Researcher: A tyrosine in a loop stands out at this site on the target, NADH-quinone oxidoreductase subunit F from Bacteroidales.

The target sequence, possibly one domain of the protein, is: METKIKDITGAEITVTDLKEAVRQCRECLASPYLMPSGHTVGENHAYMLRQLLALQRRKREHGGQRP

The starting design, a 94-residue minibinder, is: PGEGEPYSREAKERLARELRHLAKRLKSVGINPDVVAAANKAVSRVKSEPLTRRLINELIRALRRIKRNKGDLSRADKDALDELVAILEAAKKQ

Folding the sequences together gives this model.
Amino acid sequence: METKIKDITGAEITVTDLKEAVRQCRECLASPYLMPSGHTVGENHAYMLRQLLALQRRKREHGGQRP
Amino acid sequence: PGEGEPYSREAKERLARELRHLAKRLKSVGINPDVVAAANKAVSRVKSEPLTRRLINELIRALRRIKRNKGDLSRADKDALDELVAILEAAKKQ
Repeated sequence: METKIKDITGAEITVTDLKEAVRQCRECLASPYLMPSGHTVGENHAYMLRQLLALQRRKREHGGQRP
Repeated sequence: PGEGEPYSREAKERLARELRHLAKRLKSVGINPDVVAAANKAVSRVKSEPLTRRLINELIRALRRIKRNKGDLSRADKDALDELVAILEAAKKQ
């Protein structure tokens, strides 16, 4: 079972705790701090959160089957 | 504030909270344990010491040293270090 998303720069990230990742991404959405990439920390977390929520929805609907 | 002048209690608490949330997000997505540990150490220091420009600069230097010198970091690990530094740099400016 592959539970992978990408951060806003395209780096691959393996999700090891989906519920925690969703919770903590929400806490970081308003962060305006600029990374060297030109994106804010908040933008990065919004990008990841969209993918995490899609994974979470799929798990609820299909018992966590492969994406 | 000056190099050794403490930031406000509110600034200290906000920084600790933001770093803690980021550290938990990093752990939840399998970021290198040494990077997660560095993030958690930063949280601990911000909570237990006067928050000053000197402390923030020490934390930034430690994180940048890890990014430069640790040879087993993925691109995601390096992005995580960049996020931590970004929060600290912003806190330094108030």

How do they meet?

Modeller: The binder's fourth helix lies against that tyrosine, Tyr33, while its first helix sits mainly against the target's Thr16 loop and neighbouring helices. All structures and outcomes here are computed predictions of the interface, not measurements.

Researcher: How does the variant with phenylalanine in place of the binder's Ala76 compare with the start?

Modeller: It is predicted to bind far more weakly. Ala76, on the fourth helix, only grazes the target's Ala11, Glu12 and Ile13. With phenylalanine, the binder cannot be placed reliably, so the contacts do not reveal the cause.

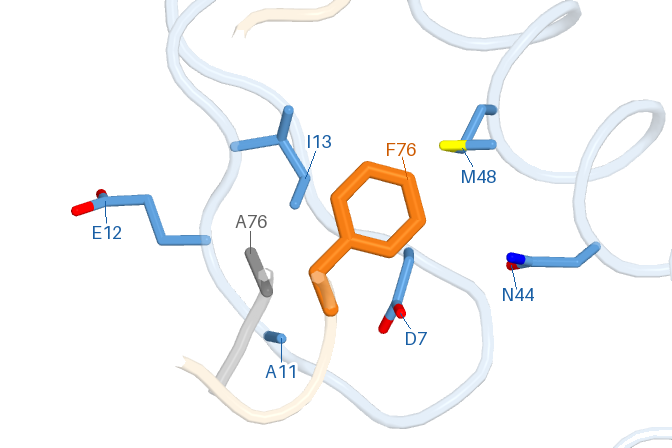
Phenylalanine (orange) in place of Ala76 (gray), with target residues in blue, including Ala11, Glu12 and Ile13. Each close-up shows one of several predicted models, with close polar atoms joined by dashes; the discussion ignores those that don't recur across predictions.

Researcher: What happens to affinity with valine in place of Ala90?

Modeller: Predicted affinity falls sharply. Ala90, late in the fourth helix, rests against the target's Tyr33. The variant has no dependable bound arrangement, which suggests too little room beside the ring for a branched side chain.

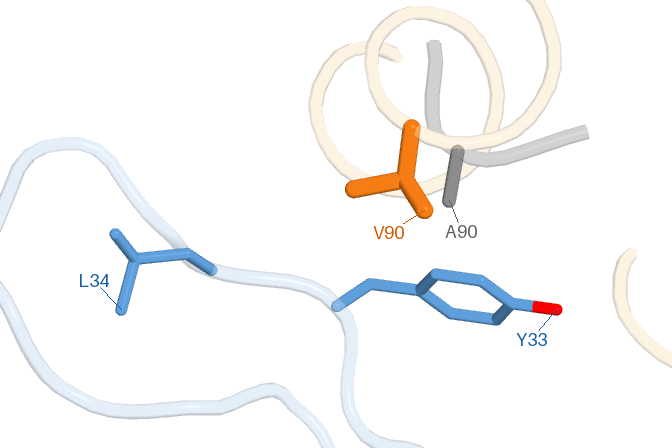
Valine in place of Ala90, with the target's Tyr33 and Leu34.

Researcher: Would aspartate in place of Glu83 be a gain or a loss?

Modeller: A large predicted loss. Glu83, midway along the fourth helix, lies against the target's Met35 and Val41 and hydrogen-bonds to Asn44. Aspartate keeps the charge but is one carbon shorter. The variant's placement is uncertain, but reach probably matters.

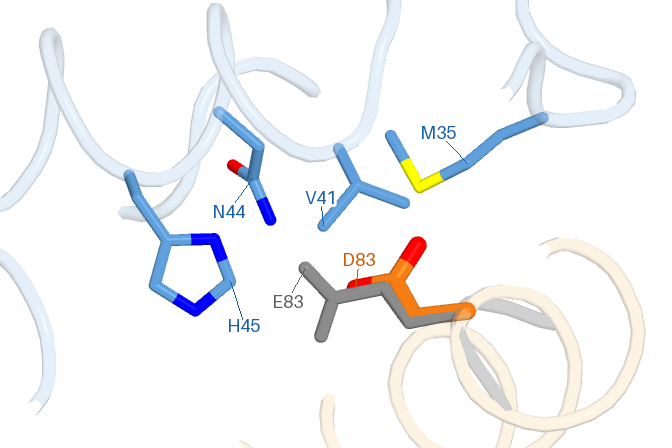
Aspartate in place of Glu83, overlaid on the earlier pose, with the target's Met35, Val41, Asn44 and His45.

Researcher: How does the variant with leucine in place of Ala86 bind?

Modeller: Far more weakly than the start, by prediction. Ala86 is another fourth-helix residue touching the target's Tyr33. No convincing complex emerges with leucine, whose bulk may keep the helix from settling against that loop.

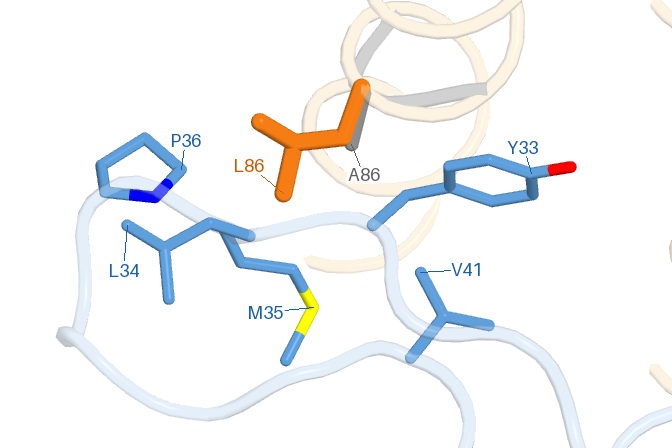
Leucine in place of Ala86, overlaid on the earlier pose, with the target's Tyr33, Met35 and Pro36.

Researcher: What does histidine in place of Ser28 do to affinity?

Modeller: Computed affinity falls. Ser28, on the first helix, makes backbone hydrogen bonds with the target's Thr16 and Asp17 and nestles against Glu20 and Ala21. Histidine keeps the Thr16 bonds but loses the Asp17 bond and the Ala21 contact. Hydrogen bonds from the binder's His21 to the target's Gln24, and from the binder's Lys27 to Thr16, also disappear. The ring probably disturbs a close fit.

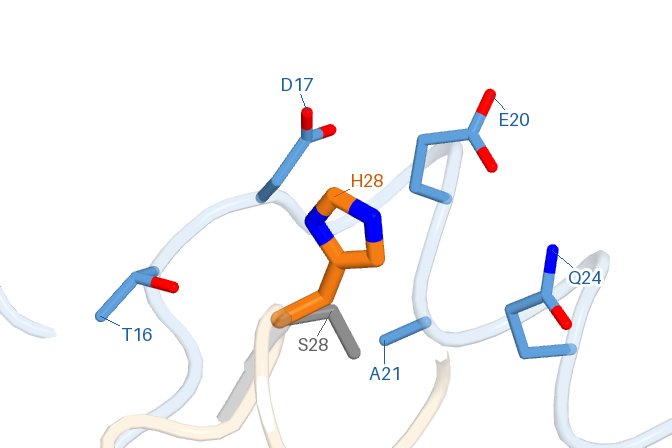
Histidine in place of Ser28, with the target's Thr16, Asp17, Glu20 and Ala21.

Researcher: Is valine in place of Ile87 a gain or a loss?

Modeller: Neither, as modelled. Both side chains reach the target's Tyr33 from the fourth helix, although the binder's Ala86 loses its contact with that ring. Isoleucine's extra carbon seems dispensable. The starting design remains the current lead.

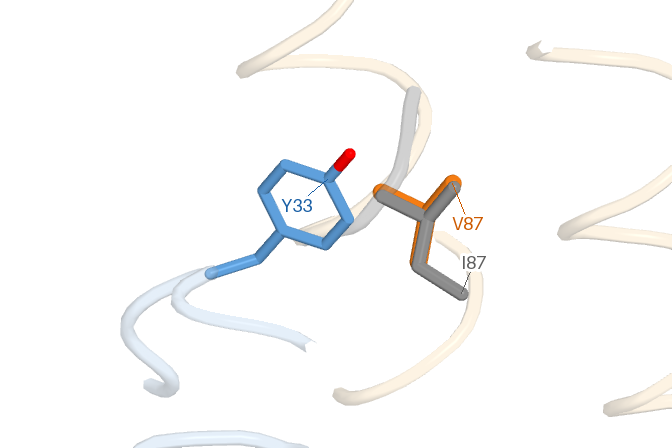
Valine in place of Ile87, with the target's Tyr33.

Researcher: How does the variant with valine in place of Asp79 compare?

Modeller: It is predicted to bind more tightly. Asp79, on the fourth helix, hydrogen-bonds to the target's Thr9 but sits near the target's Asp7, another negative charge. Valine gives up that bond and only brushes Asp7, Thr9, Met35 and Asn44. Relief from repulsion probably outweighs the lost bond. This variant becomes the current lead.

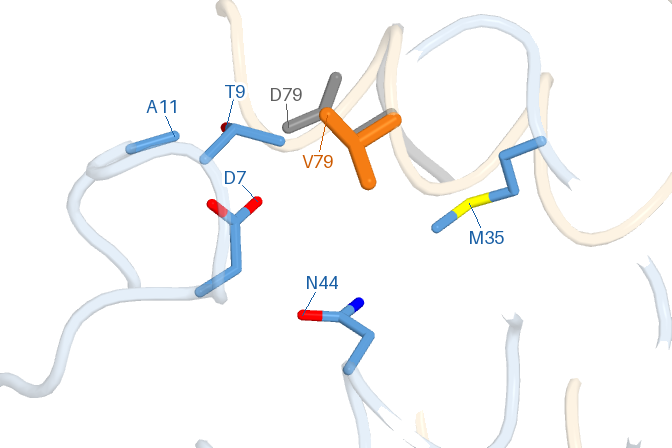
Valine in place of Asp79, with the target's Asp7, Thr9, Met35 and Asn44.

Researcher: What happens to affinity when that lead takes leucine in place of Ala76?

Modeller: It is expected to drop steeply. Alanine lightly touches the target's Asp7, Ala11, Glu12 and Ile13, while the leucine variant has no trustworthy placement. Added bulk may be awkward in this design, though no contacts confirm it.

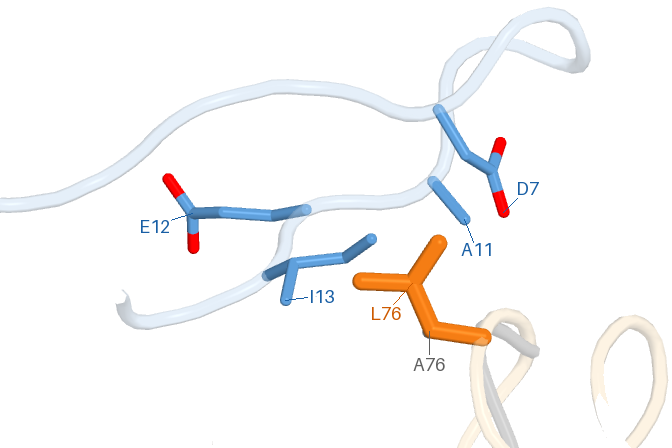
Leucine in place of Ala76, overlaid on the earlier pose, with the target's Asp7, Ala11, Glu12 and Ile13.

Researcher: Would leucine in place of Ser28 help or hurt binding?

Modeller: It is predicted to hurt greatly. With serine, the binder's backbone bonds to the target's Thr16 and Asp17; with leucine, the binding mode is unresolved. Taken with histidine, this suggests that the close approach needs a small side chain.

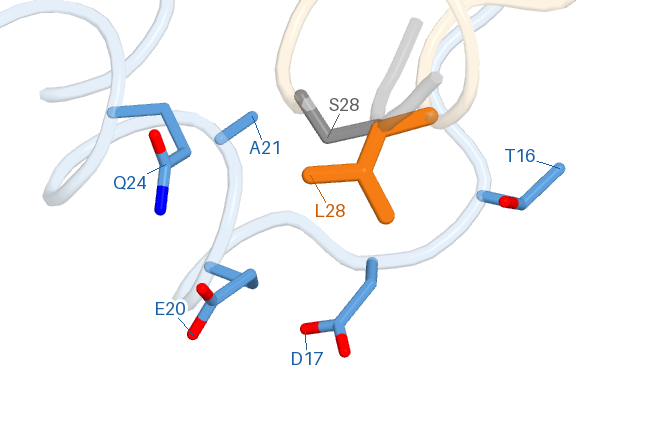
Leucine in place of Ser28, with the target's Thr16, Asp17, Glu20 and Ala21.

Researcher: How does the variant with phenylalanine in place of Arg25 bind?

Modeller: More tightly than the current lead, by prediction. Arg25, on the first helix, lies against the target's Gln24, Cys25, His45 and Met48 and hydrogen-bonds to His45. Phenylalanine forfeits the bond, keeps those neighbours and adds the target's Ala21. This fairly nonpolar patch between helices plausibly suits an aromatic ring better than a charged group that must shed water. Phe25 joins Val79 in the current lead.

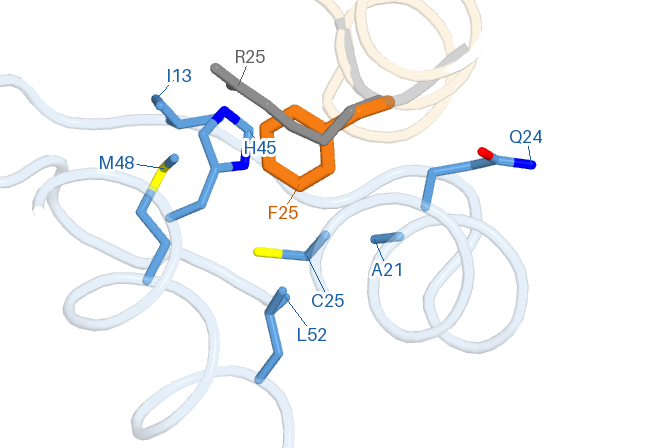
Phenylalanine in place of Arg25, with the target's Ala21, Gln24, Cys25, His45 and Met48.

Researcher: How does affinity respond to alanine in place of Asp82?

Modeller: Modelled affinity holds about steady. Asp82, on the fourth helix, touches the target's Met35 and Pro36, and alanine retains only Met35. Neither the charge nor the proline contact seems to contribute much. The mutation is not carried forward.

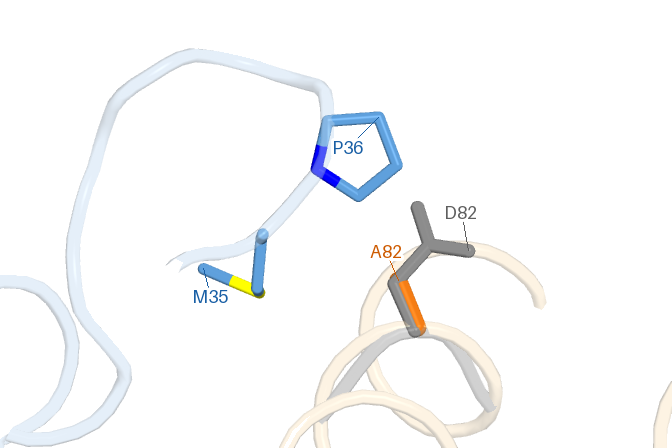
Alanine in place of Asp82, with the target's Met35 and Pro36.

Researcher: Would glycine in place of Ala90 be a gain or a loss?

Modeller: A predicted gain. Alanine presses on the target's Tyr33, whereas glycine hardly meets it. The binder's Glu18 also loses its hydrogen bond and packing with Tyr33, and its Arg75 loses a bond to the backbone of the target's Gly10. Those losses do not explain the improvement. Less crowding at the tyrosine is a possibility that also fits the valine result. Gly90 enters the current lead.

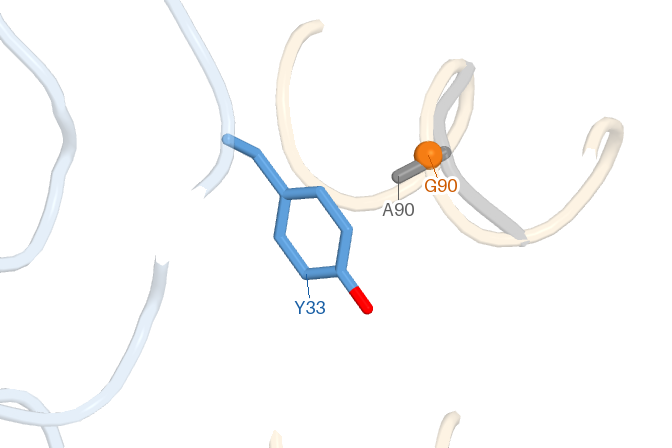
Glycine in place of Ala90, with the target's Tyr33.

Researcher: How does this lead bind with aspartate in place of Glu83?

Modeller: It is predicted to bind far more weakly. Here Glu83 touches the target's Met35 and Val41 and hydrogen-bonds to Asn44 and His45. Aspartate keeps Met35 and Asn44 but misses Val41 and His45, and the binder's Asp82 comes away from Met35. Again, glutamate's length appears to matter.

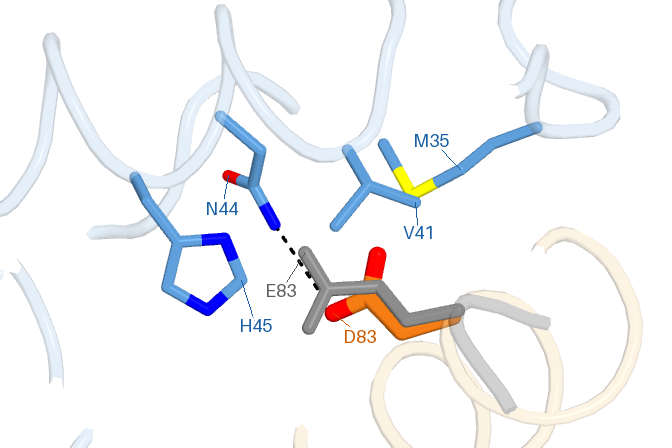
Aspartate in place of Glu83, with the target's Met35, Val41, Asn44 and His45.

Researcher: What happens to the current lead's affinity with phenylalanine in place of Ala76?

Modeller: Computed affinity stays about the same. Ala76 now rests on the target's Ile13, and phenylalanine also reaches Asp7, Ala11 and Met48. However, the binder's Phe25 loses contact with the target's Gln24, and the binder's Lys27 loses its backbone bond to Thr16, so gains and losses may cancel. The same mutation carries a heavy predicted penalty in the starting design, suggesting that tolerance for bulk here depends on the rest of the binder. Alanine stays.

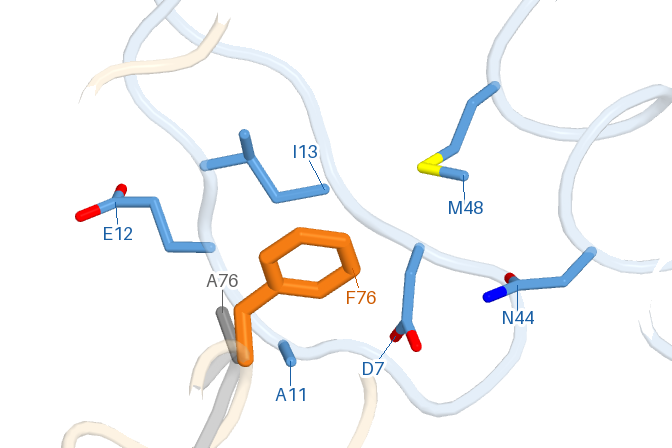
Phenylalanine in place of Ala76, with the target's Asp7, Ala11, Ile13 and Met48.

Researcher: Is lysine in place of Ala76 a gain or a loss?

Modeller: Neither one, by prediction. Lysine touches the target's Ile13, as alanine does, and shows no salt bridge to the nearby Asp7. The binder's Val79 loses its contact with that aspartate. The positive charge seems to add little, and the current lead is unchanged.

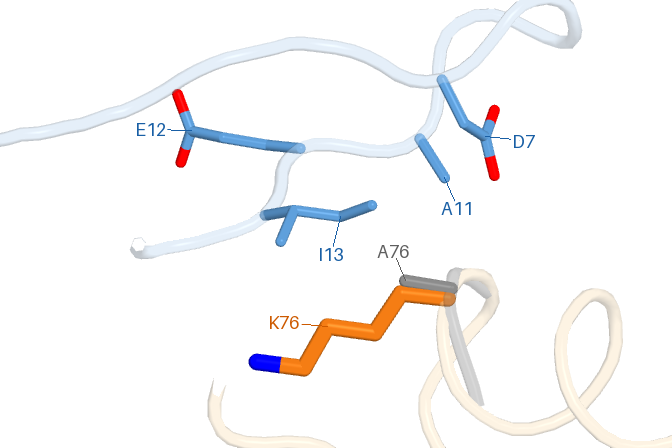
Lysine in place of Ala76, with the target's Asp7, Ala11, Glu12 and Ile13.

Researcher: How does the variant with phenylalanine in place of Val29 compare?

Modeller: Its predicted binding is far weaker. Val29, on the first helix, sits against the target's Ile13. Phenylalanine also reaches Ile5, Thr14, Val15, Ala21 and Leu52, and its backbone bonds to Thr16. The binder's Gly30 gains a backbone bond to Thr14 and its Ser28 gains packing against Asp17, while its Lys27 loses the bond to Thr16. The wider contact does not explain the result; fitting the ring may strain the interface. Valine stays.

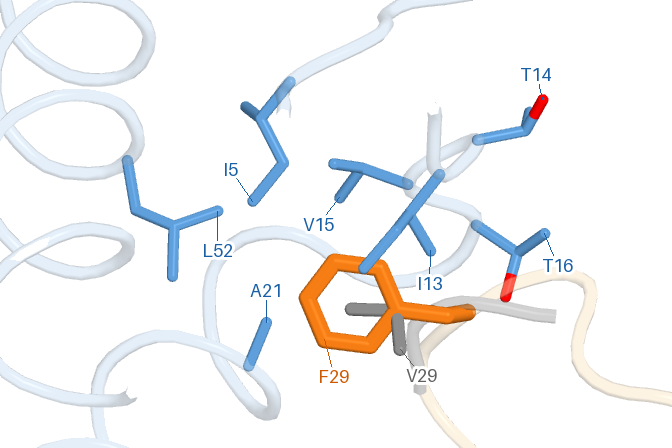
Phenylalanine in place of Val29, with the target's Ile5, Ile13, Val15, Ala21 and Leu52.

Researcher: Which design is best overall?

Modeller: The one with phenylalanine in place of Arg25, valine in place of Asp79 and glycine in place of Ala90. It is predicted to bind far better than the start, and its interface is modelled with confidence.

Its sequence is: PGEGEPYSREAKERLARELRHLAKFLKSVGINPDVVAAANKAVSRVKSEPLTRRLINELIRALRRIKRNKGDLSRADKVALDELVAILEGAKKQ

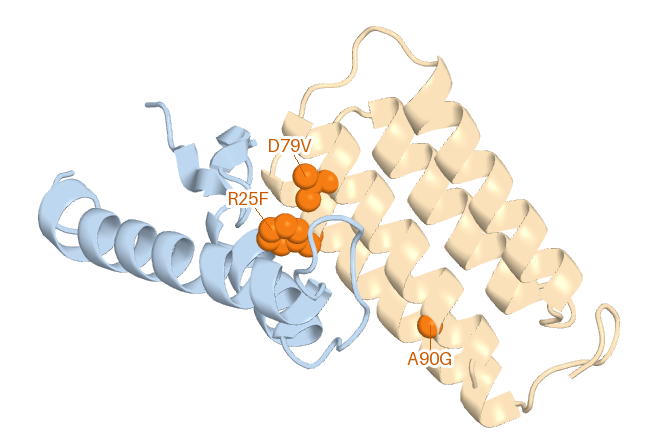
The final complex, with the target pale blue, the binder pale orange and the side chains that differ from the start as orange spheres.

Researcher: What does this target want from a binder?

Modeller: On the binder's first helix, the predictions favor phenylalanine at position 25, against the target's patch around Cys25, His45 and Met48. They favor a small serine at 28, where the backbone bonds to the target's Thr16 and Asp17, and a compact valine at 29, against Ile13.

On the fourth helix, they favor glutamate at 83, long enough to reach the target's Val41 and His45, and uncharged valine at 79, beside the target's Asp7. Around the target's Tyr33, they prefer alanine at 86 and glycine at 90, with either isoleucine or valine at 87. Position 82 accepts aspartate or alanine. Alanine is the safest choice at 76, where larger residues are at best neutral.

The predictions argue against a negative charge at 79, a shortened acid at 83, and added bulk at 28, 29, 86 or 90, even where a larger side chain touches more of the target.